The target is an SH2 domain-containing protein from the frog group Neobatrachia, possibly just one domain of it. The binder is an antibody Fv, with residues numbered sequentially along each chain.

Target sequence: MGLESKPWYGGEMERREAEWALRRINKDGCFLVRHSSAQNQSHSYTLAVLYHDHIYNIPIRTAGTLGFSLGKEGKRHEEVFPSIVHLIEHYQIEQLYLVNRQTSERESTALLYPALL

Starting design: VH: QVQLQQSGAELMKPGASVKISCKATGYTFTNYSMAWVKQRPGHGLEWIGEIDLDDGYTNYNEKFKGKATFTADTSSNTAYMQLSSLTSEDSAVYYCARSDKRIFALDYWGQGTTLTVSS VL: DIQMTQTTSSLSASLGDRVTISCRASQDVYNLLNWYQQKPDGTVKLLIYYASKLQSGVPSRFSGSGSGTDYSLTISNLEQEDIATYFCQQYKGPALTFGGGTKLEIK

Backbone model:
Amino acid sequence: MGLESKPWYGGEMERREAEWALRRINKDGCFLVRHSSAQNQSHSYTLAVLYHDHIYNIPIRTAGTLGFSLGKEGKRHEEVFPSIVHLIEHYQIEQLYLVNRQTSERESTALLYPALL
Amino acid sequence: QVQLQQSGAELMKPGASVKISCKATGYTFTNYSMAWVKQRPGHGLEWIGEIDLDDGYTNYNEKFKGKATFTADTSSNTAYMQLSSLTSEDSAVYYCARSDKRIFALDYWGQGTTLTVSS
Amino acid sequence: DIQMTQTTSSLSASLGDRVTISCRASQDVYNLLNWYQQKPDGTVKLLIYYASKLQSGVPSRFSGSGSGTDYSLTISNLEQEDIATYFCQQYKGPALTFGGGTKLEIK
Repeated sequence: MGLESKPWYGGEMERREAEWALRRINKDGCFLVRHSSAQNQSHSYTLAVLYHDHIYNIPIRTAGTLGFSLGKEGKRHEEVFPSIVHLIEHYQIEQLYLVNRQTSERESTALLYPALL
Repeated sequence: QVQLQQSGAELMKPGASVKISCKATGYTFTNYSMAWVKQRPGHGLEWIGEIDLDDGYTNYNEKFKGKATFTADTSSNTAYMQLSSLTSEDSAVYYCARSDKRIFALDYWGQGTTLTVSS
Repeated sequence: DIQMTQTTSSLSASLGDRVTISCRASQDVYNLLNWYQQKPDGTVKLLIYYASKLQSGVPSRFSGSGSGTDYSLTISNLEQEDIATYFCQQYKGPALTFGGGTKLEIK
């Protein structure tokens, strides 16, 4: 697995702490993964990414025993990855598409800077 | 000009619920979190929790889980805190305050709302 | 929770004096330490954030210092308008907590 040893994995980190870690680095594409602390959610992990002065908190959902995918349940299904590590490694190379809910702007970034070095 | 205007004083009976409003002007409401703070005479300031106005994520102080509920109406730039099952321990002044995550502080505060709970 | 202690609850000083208000955290707060002024009418303003940074519009006679667990607010050249209660507050979390406050009186 190797998840626990990754410089981007924060474990039980709360949202405020995660956001402080990202803003301390303050580089577009800096990121971390943490356990989700939100009530009544169906997922265990969150990917947090800073891009253009906005922090995106993207749920990582389980696909039963098949693996993990990014984002909330919806009509369009994202790729399923066999582990969180595979998911993150994919987006360290490929563009992750982001929608800023405030501006409706659509942007993209790769996951560039692990925030927990 | 950043302003947070809170609803007026409330007199309530034990067991009731109350909803305090906090209307924001002078900035982009959804770019910030709104914190709520309780002050009783002689007890200082207690952070109740906050709501992230970007996505509605709430974070409550454990002491206030089940007591306080945060909501917001982004069309009117208004945040709300509901307090349920009121007791005399809930008599206090309640503040809303804008949480600026870029400077890690509560940079603007409302004027306070006095709640009195008496039988 | 991180406990914030202001051991001096009340302080009396003369106009023009320099006063220092202390604040201790129960653990390192990594300079995520703020100072607030509450006037007698209940009005609250941010004075200092990130231990030492002055909020816009706050007079330069206010300054903050410290690191780790020990922090201070210094007010130089006291003025009548400085009659207030001063609170420190940590932003490290997960719960934000405040010191008990230091009431400043001018005599």

The site centres on a highly charged helix bearing Arg15, Arg16, Glu19, Trp20 and Arg23, with Glu14, Asp53, His54 and Gln102 in nearby loops and strands. Each trial edits the parent, the best design so far. Every structure and verdict here comes from computation, and none from experiment.

What happens with isoleucine in place of heavy-chain Arg102? This CDR-H3 arginine lies against the target's Asp53 in a salt bridge, close to the like-charged Arg23.

Prediction: The effect is strongly negative, and no reliable pose emerges. Isoleucine removes the repulsion but cannot pair with Asp53, which probably matters more.

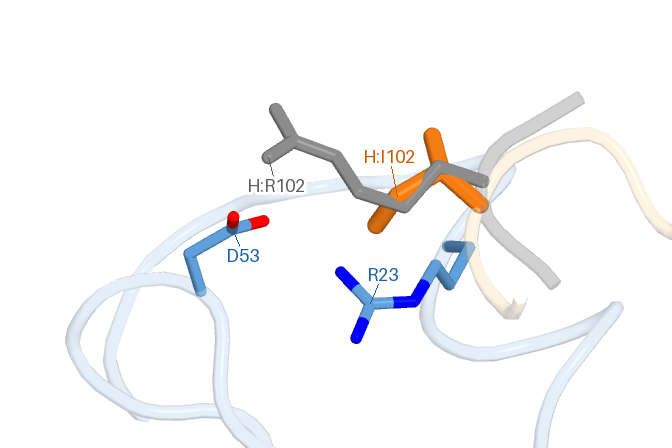
Isoleucine in place of heavy-chain Arg102, overlaid on the parent's pose near target Arg23 and Asp53, with the old side chain gray, the new one orange and target residues blue. The close-ups each come from a single predicted structure, whose polar contacts are dashed; only those that persist from model to model count as bonds in the text.

How about proline in place of light-chain Ala95, a CDR-L3 residue that only grazes the target's Arg16?

Prediction: A large negative effect follows, with the binder's placement uncertain. So faint a contact explains little, but a second proline directly after light-chain Pro94 may distort the loop.

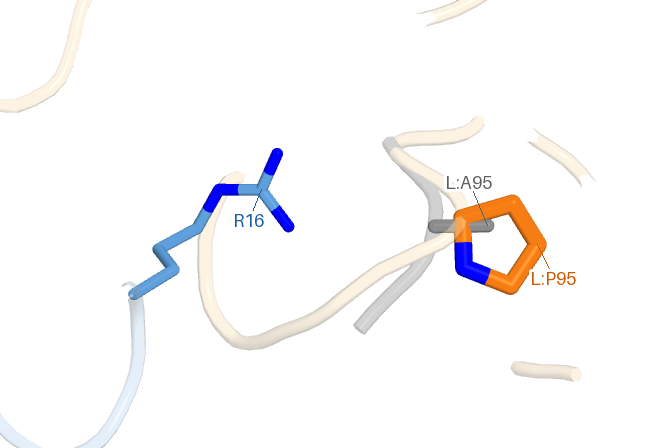
Proline in place of light-chain Ala95, overlaid on the parent's pose near target Arg16.

What does tyrosine in place of heavy-chain Ser33 do? The serine, in CDR-H1, has no lasting contact with the target.

Prediction: The effect is positive, and this design becomes the parent. Tyr33 packs against the target's Glu19 and hydrogen-bonds to it, apparently spanning a gap too wide for serine. Nearby contacts shift: heavy-chain Tyr57 gains a hydrogen bond to the backbone of target Arg15, while heavy-chain Asn31 loses its bond to target Gln102.

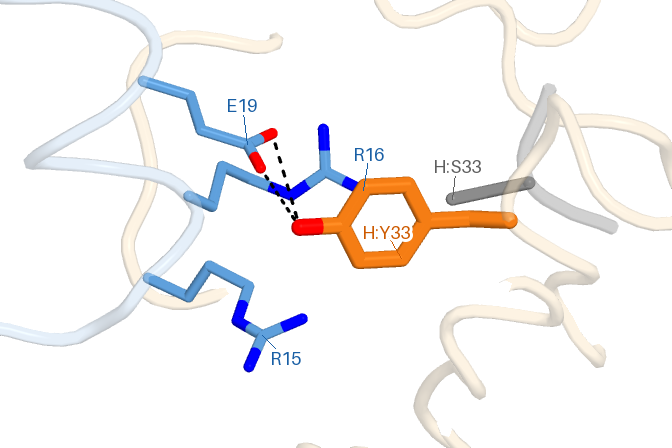
Tyrosine in place of heavy-chain Ser33, with target Arg15, Arg16 and Glu19.

What comes of glutamate in place of heavy-chain Asp52? This CDR-H2 aspartate forms a salt bridge with the target's Arg15 and sits near the like-charged Glu19.

Prediction: The edit has a strongly negative effect and yields no trustworthy pose. The charge is unchanged, so the extra length is the likely difficulty.

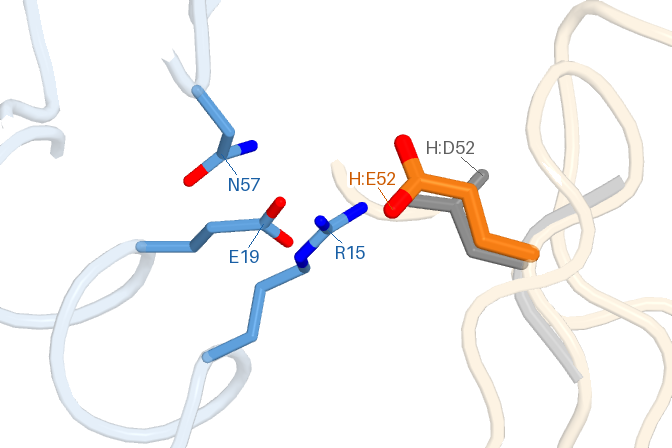
Glutamate in place of heavy-chain Asp52, overlaid on the parent's pose near target Arg15 and Glu19.

And glutamate in place of heavy-chain Asp54, which hydrogen-bonds from the same loop to the target's Gln102?

Prediction: Here the effect is positive, and Glu54 is carried forward. It hydrogen-bonds to the target's His54, while heavy-chain Asn31 recovers its bond to Gln102. The longer side chain seems to reach a new partner while a neighbour tends the old one.

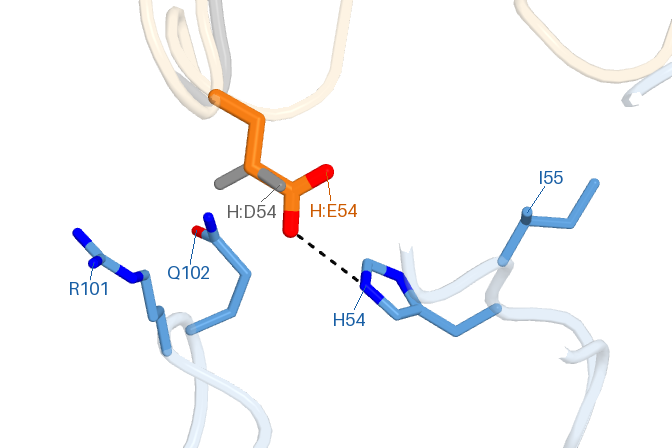
Glutamate in place of heavy-chain Asp54, with target His54, Arg101 and Gln102.

What follows from isoleucine in place of light-chain Leu32, a CDR-L1 residue resting on the target's Trp20?

Prediction: The result is sharply negative. Isoleucine still touches Trp20, but heavy-chain Asn31 and Phe104 lose their packing on target Gln102 and Glu19, respectively, and heavy-chain Lys101 gains a backbone hydrogen bond with target Arg23. Branching nearer the backbone may shift the fit, though the contacts hardly explain so large a drop.

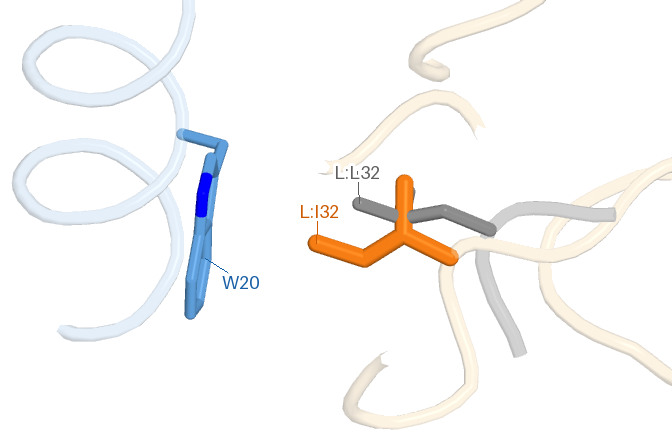
Isoleucine in place of light-chain Leu32, with target Trp20.

How does arginine in place of heavy-chain Tyr57 fare? This CDR-H2 tyrosine lies against the target's Arg15 and hydrogen-bonds to that residue's backbone and to Glu14.

Prediction: The effect is large and negative, with no dependable pose. The edit trades an aromatic ring, well suited to lying along an arginine, for a positive charge that probably repels Arg15.

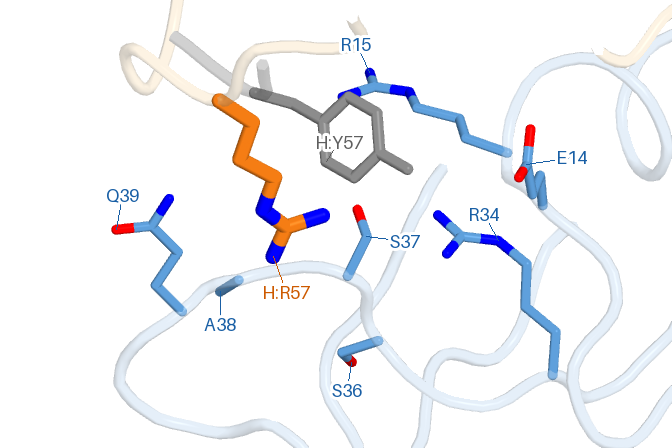
Arginine in place of heavy-chain Tyr57, with target residues including Glu14, Arg15 and Arg34.

What about tyrosine in place of heavy-chain Thr28, a CDR-H1 residue with no consistent target contact?

Prediction: The effect is negative. Tyrosine finds no stable partner either, so its bulk adds nothing to the interface. The contacts do not explain the decline.

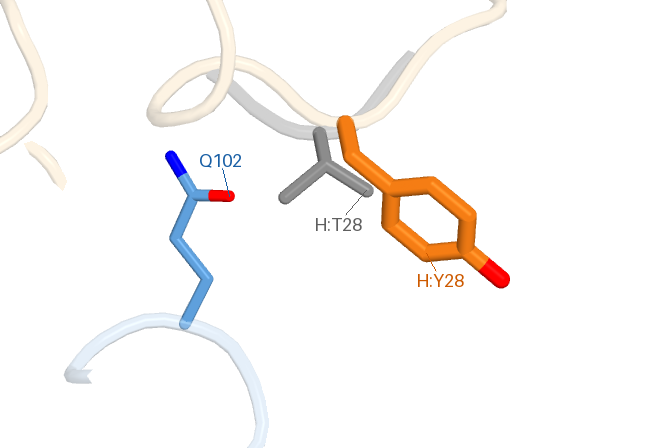
Tyrosine in place of heavy-chain Thr28, with target Gln102.

What happens with tyrosine in place of heavy-chain Glu50? This CDR-H2 glutamate forms a salt bridge with the target's Arg16 in the starting design, but only brushes it in the parent.

Prediction: The outcome is strongly negative, and the binder has no well-defined position. A large ring may crowd Arg16, and the acid may help balance its charge even without close contact.

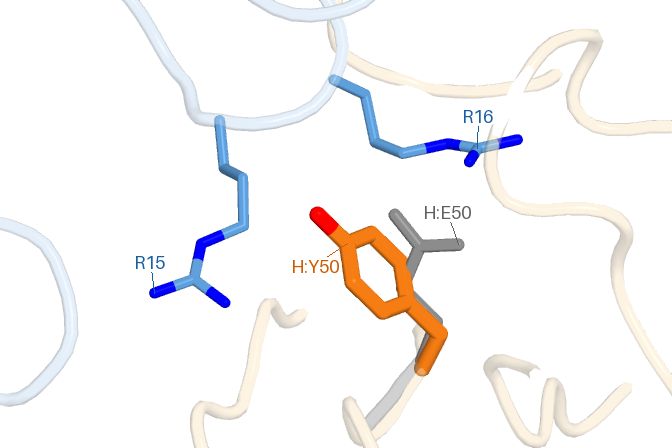
Tyrosine in place of heavy-chain Glu50, overlaid on the parent's pose near target Arg15 and Arg16.

What would asparagine in place of heavy-chain Asp52 do? The aspartate still pairs with the target's Arg15, close to Glu19.

Prediction: This has a large negative effect, leaving the pose uncertain. Asparagine keeps the size but cannot form the salt bridge. Taken with the glutamate trial, this suggests that both charge and length matter.

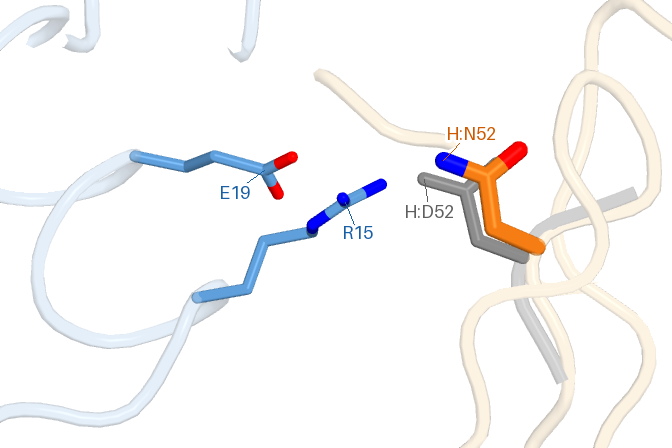
Asparagine in place of heavy-chain Asp52, overlaid on the parent's pose near target Arg15 and Glu19.

How about tyrosine in place of heavy-chain Phe104, the CDR-H3 ring nestled against the target's Arg16, Glu19 and Trp20?

Prediction: The effect is heavily negative. Tyrosine keeps that packing and even hydrogen-bonds to Glu19. Elsewhere, heavy-chain Lys101 gains a backbone hydrogen bond with target Arg23, and light-chain Tyr91 loses its packing on Arg16. Fitting the hydroxyl into this snug spot may cost more than the new bonds repay.

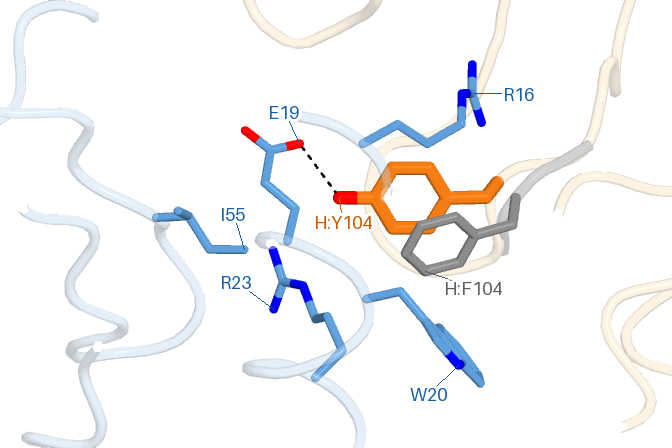
Tyrosine in place of heavy-chain Phe104, with target Arg16, Glu19, Trp20 and Arg23.

What comes of lysine in place of heavy-chain Arg102, which rests against the target's Asp53 and forms a salt bridge with it?

Prediction: A positive effect makes this design the new parent. Lysine keeps the salt bridge and now packs against the target's Arg23. It supplies the charge that isoleucine lacks, and its slimmer tip probably fits beside Arg23 more easily than arginine's.

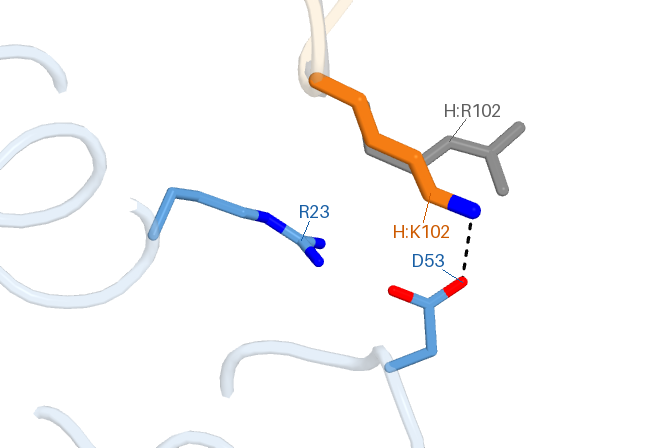
Lysine in place of heavy-chain Arg102, with target Arg23 and Asp53.

With heavy-chain Glu54 and Lys102 now present, how does glutamate in place of heavy-chain Asp52 fare? The aspartate remains paired with the target's Arg15, near Glu19.

Prediction: Again the effect is strongly negative. This time a pose emerges, with the salt bridge intact and the close approach to Glu19 gone, but heavy-chain Asn31 no longer packs against target Gln102. The longer side chain may nudge the neighbouring loops, though the contacts account for little of the loss.

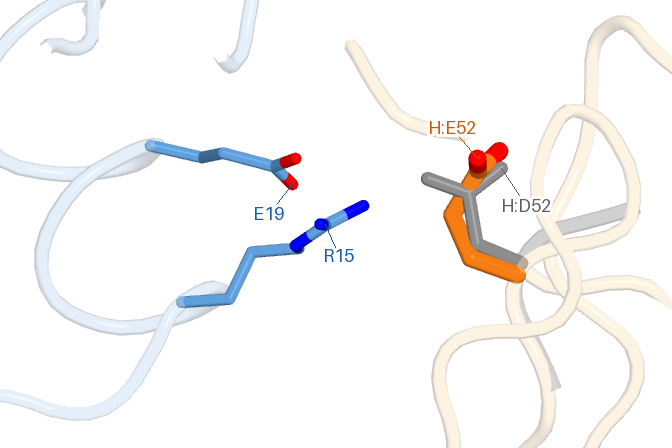
Glutamate in place of heavy-chain Asp52, with target Arg15 and Glu19.

What does valine in place of light-chain Pro94 do? This CDR-L3 proline sits against the target's Glu14 and Glu17.

Prediction: The effect is negative, and large. Valine keeps contact with Glu14 but loses Glu17. At target Arg16, heavy-chain Glu50 and light-chain Leu96 regain contacts while heavy-chain Tyr33 and Asp100 lose theirs. Proline's rigid ring probably holds the loop in a shape that supports this part of the interface.

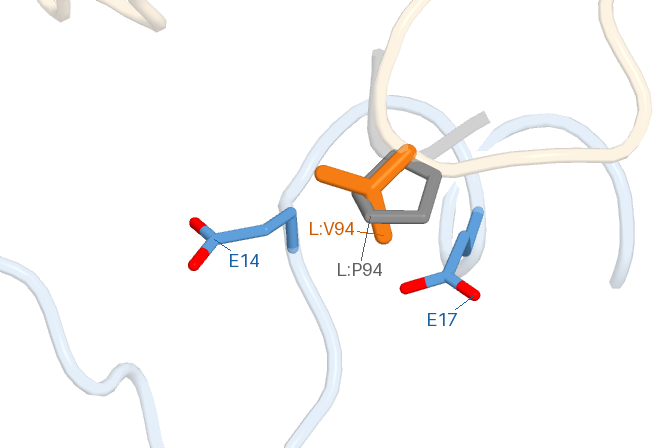
Valine in place of light-chain Pro94, with target Glu14 and Glu17.

The best design overall carries tyrosine in place of Ser33, glutamate in place of Asp54 and lysine in place of Arg102, all heavy-chain edits. Their combined predicted effect is strongly positive, and the interface is modelled with confidence.

Final design: VH: QVQLQQSGAELMKPGASVKISCKATGYTFTNYYMAWVKQRPGHGLEWIGEIDLEDGYTNYNEKFKGKATFTADTSSNTAYMQLSSLTSEDSAVYYCARSDKKIFALDYWGQGTTLTVSS VL: DIQMTQTTSSLSASLGDRVTISCRASQDVYNLLNWYQQKPDGTVKLLIYYASKLQSGVPSRFSGSGSGTDYSLTISNLEQEDIATYFCQQYKGPALTFGGGTKLEIK

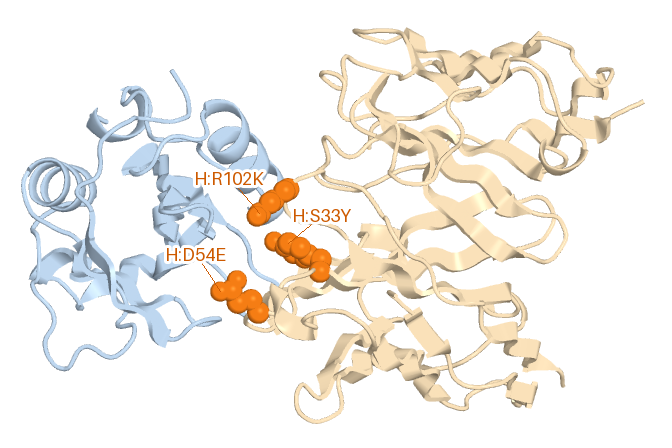
The whole final complex, with the target pale blue, the binder pale orange and side chains that differ from the start as orange spheres.

So what does this target want? Around its Arg15, the predictions favor a short acid at heavy-chain 52 and tyrosine at 57, with heavy-chain Asp55 also forming a salt bridge. Along the helix, they favor tyrosine at heavy-chain 33 to reach Glu19, phenylalanine at heavy-chain 104 against Arg16, Glu19 and Trp20, and leucine at light-chain 32 on Trp20. At the edges, they favor glutamate at heavy-chain 54 for the target's His54, lysine at heavy-chain 102 for its Asp53, and proline at light-chain 94 against its Glu14 and Glu17.

They disfavor lengthening or neutralizing heavy-chain Asp52, removing the positive charge at 102, putting arginine at 57, and adding tyrosine at 28, 50 or 104. In the light chain, they disfavor isoleucine at 32, valine at 94 and proline at 95. Even a conservative edit that preserves its contacts can be predicted to fare much worse, so each side chain needs the right shape as well as the right chemistry.